The starting design is a 91-residue helical minibinder modelled against a VanW family protein from Blautia (the target sequence may cover just one domain).

Target: MLYRDVLGSYTTYGGGSSGRIANIQLACESRNDVILNPGDTFSYNDTVGERTIERGFQSAPVIANGQLVPGIGWGICQVSSTLYAACLNAGLEIVERYPHSKPVAYIPSGMDATVSWGILDYKFKNNTEYPVKIQDSYANGAIFVQILGTREG

Starting binder: NKEELIKLIEELKKYIQKFFDEGSLEAYEEAIKTGRKIAKIYEKNKDKDAEKEKELFKEIMRHLASHMDGVEVDEEEIMEIADELLEAVKQ

The two are predicted to dock like this:
Amino acid sequence: MLYRDVLGSYTTYGGGSSGRIANIQLACESRNDVILNPGDTFSYNDTVGERTIERGFQSAPVIANGQLVPGIGWGICQVSSTLYAACLNAGLEIVERYPHSKPVAYIPSGMDATVSWGILDYKFKNNTEYPVKIQDSYANGAIFVQILGTREG
Amino acid sequence: NKEELIKLIEELKKYIQKFFDEGSLEAYEEAIKTGRKIAKIYEKNKDKDAEKEKELFKEIMRHLASHMDGVEVDEEEIMEIADELLEAVKQ
């Protein structure tokens, strides 16, 4: 039976403003139930698409130690980071990943992945013998990502 | 071409500076547009001598992306990396 096993999962916390939550939800919806056959490569940017107002992404202010900074699509790097951590736990092959310049609050150092449309992407390959499926959601202040697949035995 | 790349990197510095000075979404968007042009040039360039340049460019952009994710970043550090990139391109 395909997708019977959780190969890896991860949860991060933090929703923030309504705009940030909307961005998180939209990014999760774009990736939910994506299937990768053996050898397929996933691209975060190709799957989620460009983060623009017309696509439903919100502009949300970000506060960085006393400075208000505008941020379109704020929250999507928490989604990509949670996905990256789930992929690490699943033992999947990482093709492209860029860390943040300093640790972020929502995930341990080394488990984050920043993205920027057309410039910085997160990519992994299904290096297993069976199809895998990404499921992710936002609920109760948490982003939850799991990679479903099939283990031998 | 080298001359085009130098102009784009200087333009990138200008828009990043303006973004930090004014906090404007417009300046951020112009920085990203310029960054995409630079990214496309490096995607087409298979020269191993440009590998250091590509690393420096990606470093600038991950600092900017980190700031937009709420990480406190030092504008001077970004500008120093950009100057190092310009120096590498001119060689």

All structures and binding outcomes here are computed rather than measured.

Binder helix 3 makes most of the contact. Its F57, K58 and M61 gather around target I119 and L120, while R62, H63, S66 and D69 follow the target's P99–S101 loop. Binder helix 2 also reaches target I119, helix 1 rests F19 on target V69 and P70, and the loop after helix 3 meets target K102. Each mutant is built on the template, meaning the best design so far.

G70W/E72D alters that binder loop, where G70 skims target V62 and W74 and the E72 backbone hydrogen-bonds to target K102. Following these mutations, the binder is predicted to bind far less tightly. W70 packs against target I63 and W74, and D72 keeps the backbone bond, so the contacts don't explain the loss. The turn may need glycine's flexibility, but this pair cannot show that.

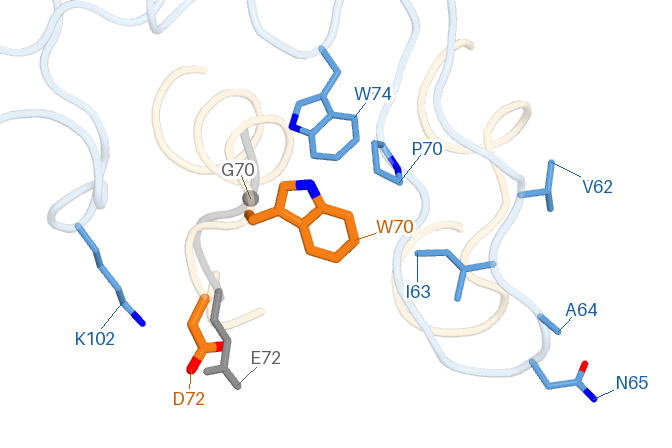
G70W/E72D near target V62, I63, W74 and K102, with old side chains gray, new ones orange and target residues blue. Throughout, dashed lines are the polar contacts of just the one model drawn; the discussion ignores those that don't recur across predictions.

In I32F/A65V, binder I32 starts against target I119, and A65 only grazes target T114, V115 and L120. This binder is computed to bind more strongly and becomes the template. V65 now sits against target T114 and L120, whereas F32 just brushes S116 and I119. Valine plausibly fills a small, mostly nonpolar gap, although neither mutation is tested alone.

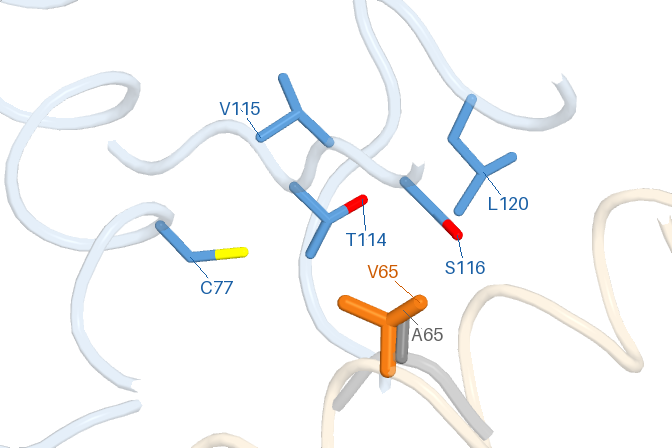
A65V among target T114, V115, S116 and L120.

G35D puts a carboxylate on binder helix 2, where glycine lightly touches target I119. The modelled interface binds far worse. D35 adds no real contact, binder R36 loses its packing against target G118 and I119, and binder K58 loses its bond to the I119 backbone. There may be little room for a side chain here, and a charge is a poor neighbour for isoleucine.

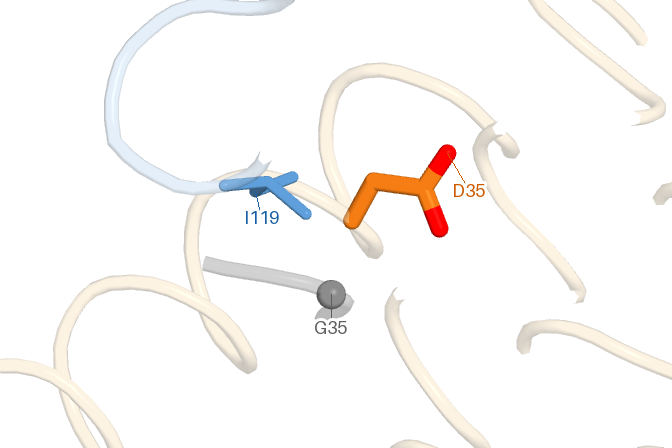
G35D beside target I119.

D69W replaces a binder aspartate that leans on target H100 and hydrogen-bonds to both H100 and Y106. The variant is predicted to perform worse than the template. W69 spreads over target G73, W74, I76 and C77 and bonds to W74, T114 and V115, but gives up both original partners. Apparently the wider contact doesn't repay the lost polar fit.

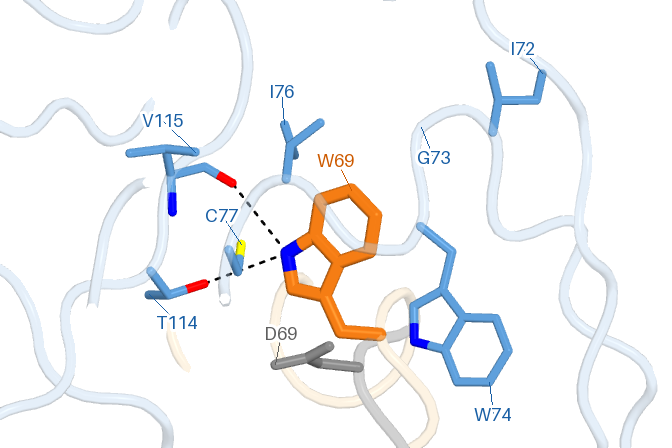
D69W with target W74, I76, C77, T114 and V115.

D69F swaps the same aspartate, the partner of target H100 and Y106, for a wholly nonpolar ring. This mutant is expected to bind far less avidly than the template. F69 lies against target W74 and C77, while binder V65 loses target T114 and binder S66 stops packing against H100. Unlike tryptophan, phenylalanine offers no side-chain hydrogen bond in exchange, which may explain the steeper drop.

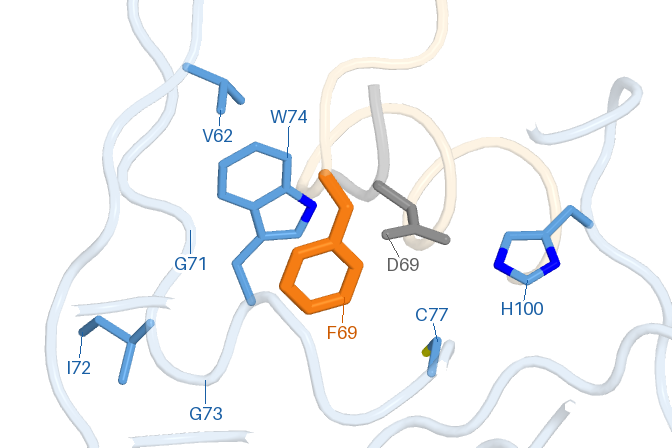
D69F with target W74, C77 and H100.

K58V/V65K changes two helix 3 residues: K58 contacts target Y98 and L120 and bonds to the I119 backbone, and V65 covers target T114 and L120. The computed verdict is detrimental. V58 retains only Y98, and K65 shifts to target S116. Both positions lose L120, so shortening one side chain and charging the other could each contribute.

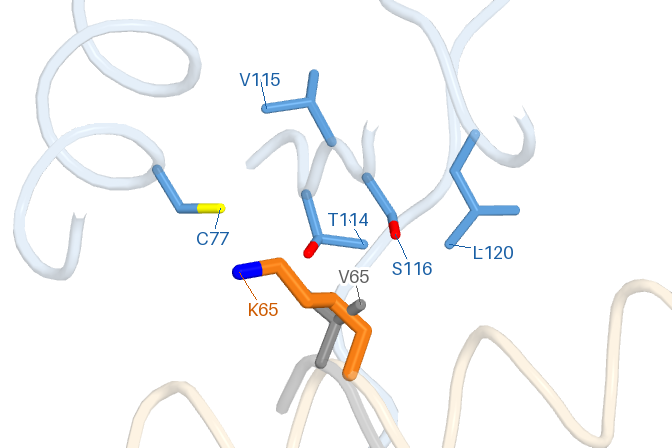
V65K near target T114, S116 and L120.

R62L/S66E involves binder R62, which lies along target Y98 and P99 and bonds to the P99 and H100 backbone, and binder S66, which touches target H100 and bonds to S101. With this pair, the binder is predicted to hold the target less tightly. L62 finds target P99, T114 and L120 but makes no hydrogen bonds, and binder V65 loses the latter two residues. E66 keeps S101 but leaves H100. Losing arginine's grip on the target backbone is one likely cost.

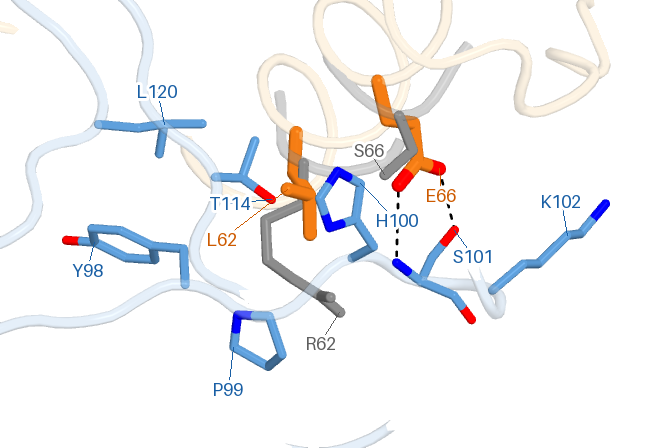
R62L/S66E along target Y98, P99, H100 and S101.

F19N is on binder helix 1, where the template's phenylalanine makes only glancing contact with target Q67 and L68. This binder is modelled to bind about as strongly as the template, which stays. N19 has no lasting contact with the target, suggesting that the ring contributes little here.

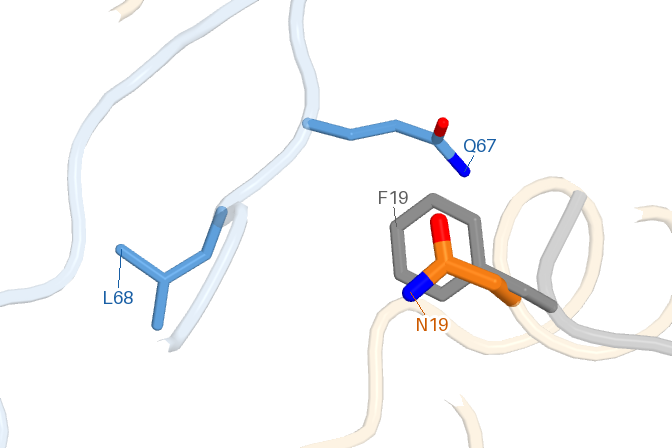
F19N near target Q67 and L68.

A39L enlarges a helix 2 residue that rests on target I119. The predicted interface binds much the same, so alanine stays. L39 meets the same isoleucine, and binder K58 gains a salt bridge to target E96 and a hydrogen bond to Y98 without evident benefit. Alanine seems to be enough.

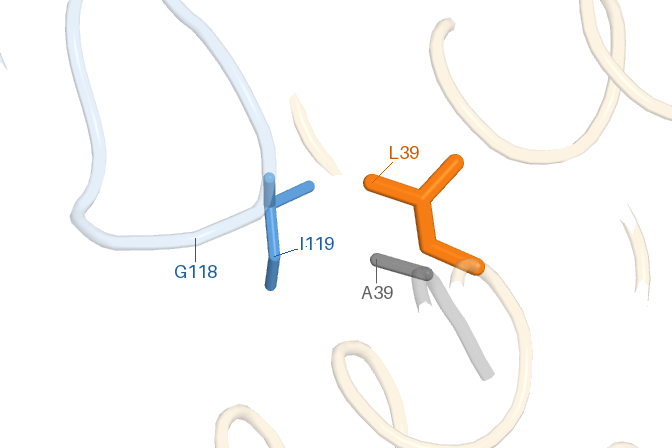
A39L beside target G118 and I119.

M68Q/D69S changes binder M68, which skims target V69, G71, I72 and W74, and binder D69, bonded to target H100 and Y106. The variant performs better in the prediction and becomes the template, carrying I32F/A65V along. S69 preserves both hydrogen bonds, and the Q68 backbone bonds to target W74. Serine may satisfy the same partners without the cost of burying a charge, though the credit can't be divided between the mutations.

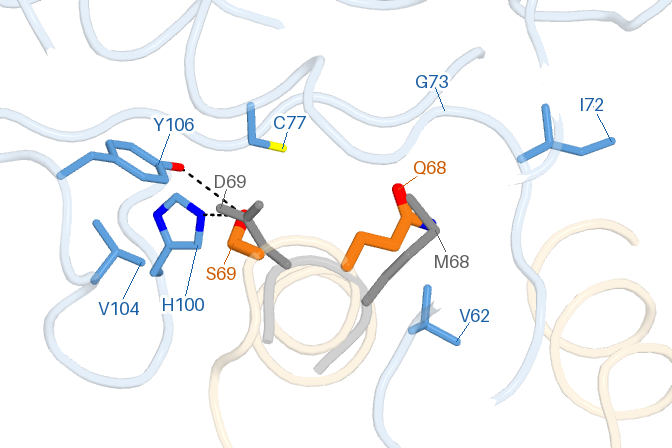
M68Q/D69S with target I72, G73, H100 and Y106.

In L25I/S69Q, binder L25 starts on target P70, and S69 holds target H100 and Y106. The mutant is expected to bind less avidly than the template. I25 still meets P70, but Q69 moves to target W74 and C77. That echoes the aromatic replacements and suggests that polarity alone is insufficient at 69, although L25I may share the blame.

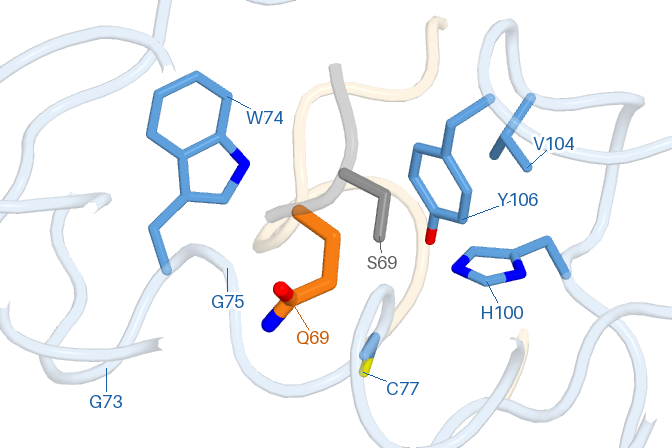
S69Q among target W74, C77, H100 and Y106.

L25F/Q68M puts a ring at the binder's contact with target P70 and restores methionine where the Q68 backbone bonds to target W74. The predicted effect is strongly detrimental. Both contacts survive, so they offer no explanation. Phenylalanine may fit poorly, or glutamine may matter in this template.

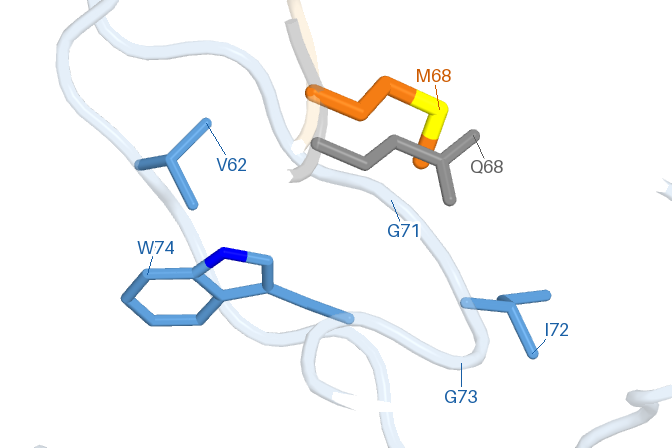
Q68M near target V62, I72 and W74.

Q68S/S69M replaces the binder neighbours that bond to target W74 and to target H100 and Y106, respectively. After these mutations, binding is predicted to be far weaker. S68 makes only faint contacts, while M69 presses against target W74, C77 and H100 without serine's hydrogen bonds. Binder M61, V65 and S66 each lose a packing contact too, as if a long side chain at 69 unseats the helix.

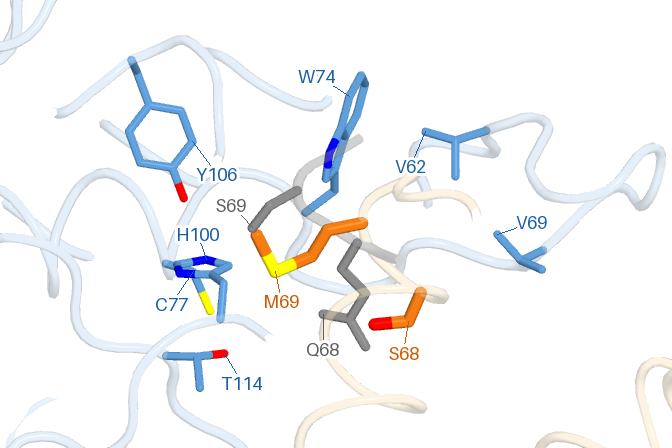
Q68S/S69M with target V62, W74, C77, H100 and Y106.

E72D, now alone, shortens the binder loop residue whose backbone bonds to target K102. This binder is computed to bind more strongly and becomes the template. D72 keeps K102, packs against target N65 and bonds to its backbone. Binder L25, Y28 and H67 also close in on target W74, though Q68 loses its backbone bond there. The shorter acid seems to seat the loop better. This points to G70W as the problem in the first mutant, with the caveat that the background differs.

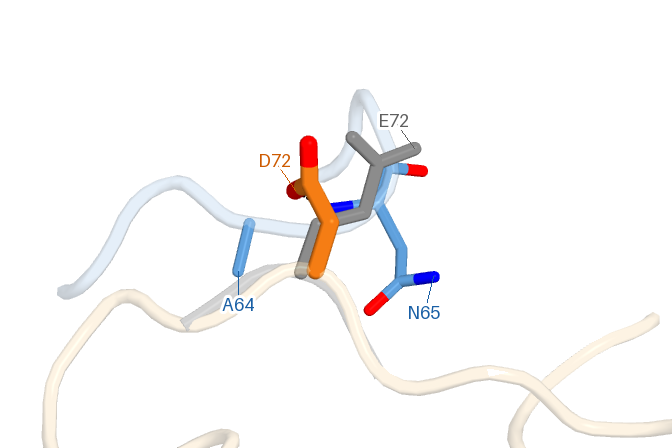
E72D beside target A64 and N65.

S69L replaces the binder serine, which in this template touches and hydrogen-bonds to target H100. The modelled interface binds far worse. L69 contacts target C77 and H100 without the bond, binder L25 and Y28 lose target W74, and binder M61 loses target L120. This single mutation supports the idea that the site prefers a short polar side chain.

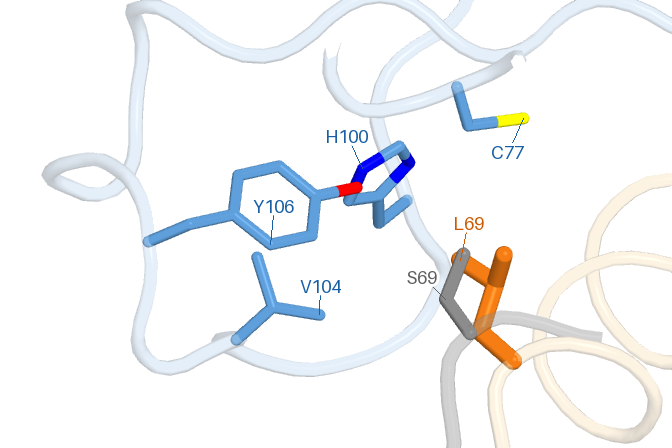
S69L among target C77, H100, V104 and Y106.

F20Y adds a hydroxyl to a helix 1 ring that just reaches target N65 and Q67. The variant is predicted to perform worse than the template. Y20 only brushes Q67, and binder L25, Y28 and H67 all come off target W74. A small change at the rim may be shifting how the helices sit.

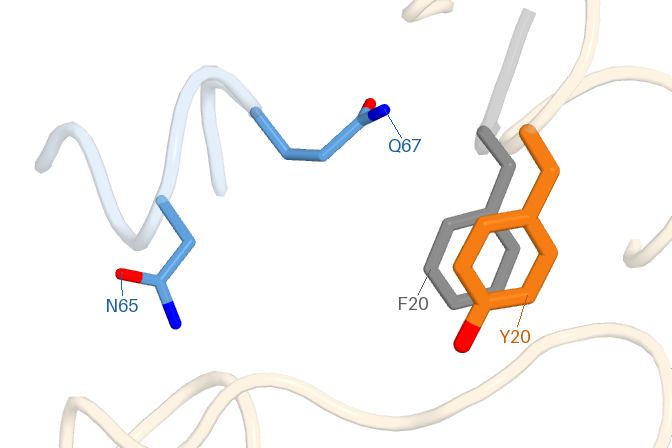
F20Y near target N65 and Q67.

F20Y/G35Y combines that mutation with a tyrosine at binder G35, the glycine that grazes target I119. The mutant is expected to bind far less avidly than the template. No reliable bound arrangement emerges, so there are no contacts to interpret. Since F20Y alone costs less and G35D also fares badly, crowding at 35 is a reasonable inference.

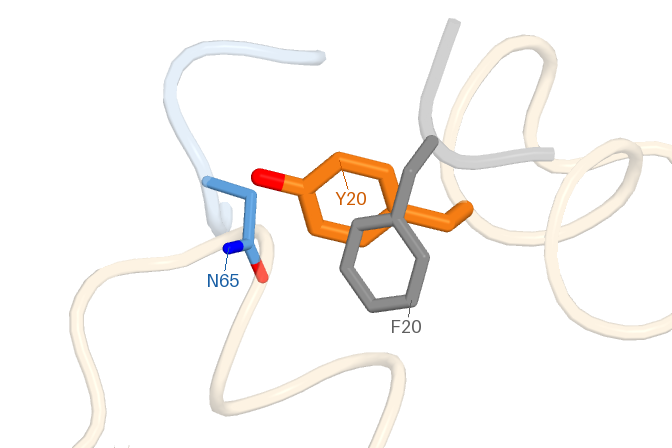
F20Y near target N65, with the variant laid onto the earlier design's pose.

V73Y changes a binder loop residue whose backbone bonds to target N65. The computed verdict is detrimental. Y73 keeps that bond and adds nothing, leaving the loss unexplained by contacts. The larger side chain might disturb the loop's shape.

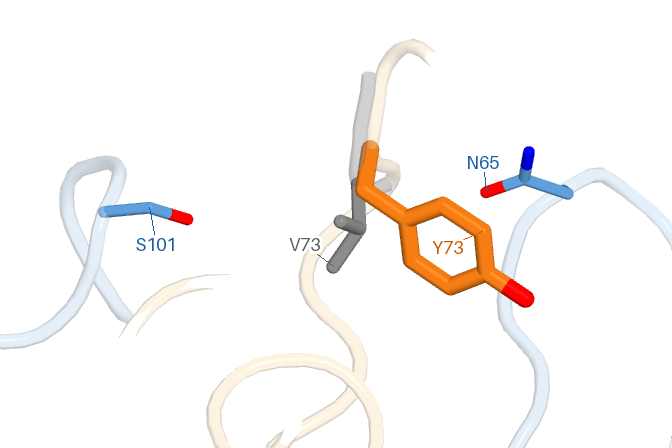
V73Y with target N65 and S101.

The best design is therefore I32F/A65V/M68Q/D69S/E72D. It is predicted to bind far better than the start, and its interface is modelled with confidence.

Final binder: NKEELIKLIEELKKYIQKFFDEGSLEAYEEAFKTGRKIAKIYEKNKDKDAEKEKELFKEIMRHLVSHQSGVDVDEEEIMEIADELLEAVKQ

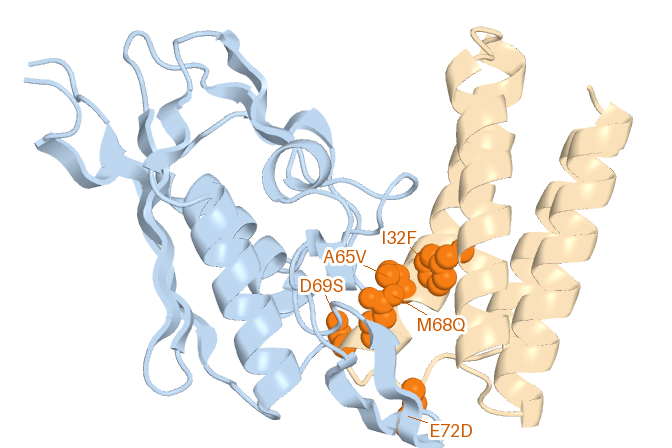
The final complex, with the target pale blue, the binder pale orange and side chains that differ from the start as orange spheres.

The predictions favor a binder whose helix 3 pairs nonpolar packing with compact polar contacts. Binder F57, M61, V65 and the long chain of K58 cover the target patch around T114, I119 and L120, helped by R36 and A39 from helix 2. Binder R62 and S66 hydrogen-bond to the target's P99–S101 backbone, and position 69 does best with a short polar partner for target H100, such as serine. Binder L25, Y28, H67 and Q68 surround target W74, while a short acid at 72 lets the loop engage both target N65 and K102.

The same predictions argue against long or bulky side chains at binder position 69, against replacing G35 and probably G70, and against tyrosine at 20 or 73. Paired mutations also counsel keeping binder L25, K58, R62, V65, S66 and Q68, though their separate roles are unresolved, whereas positions 19 and 39 tolerate the substitutions tried. On this target, extra contact from a larger side chain is not predicted to pay when it displaces the hydrogen bonds around H100.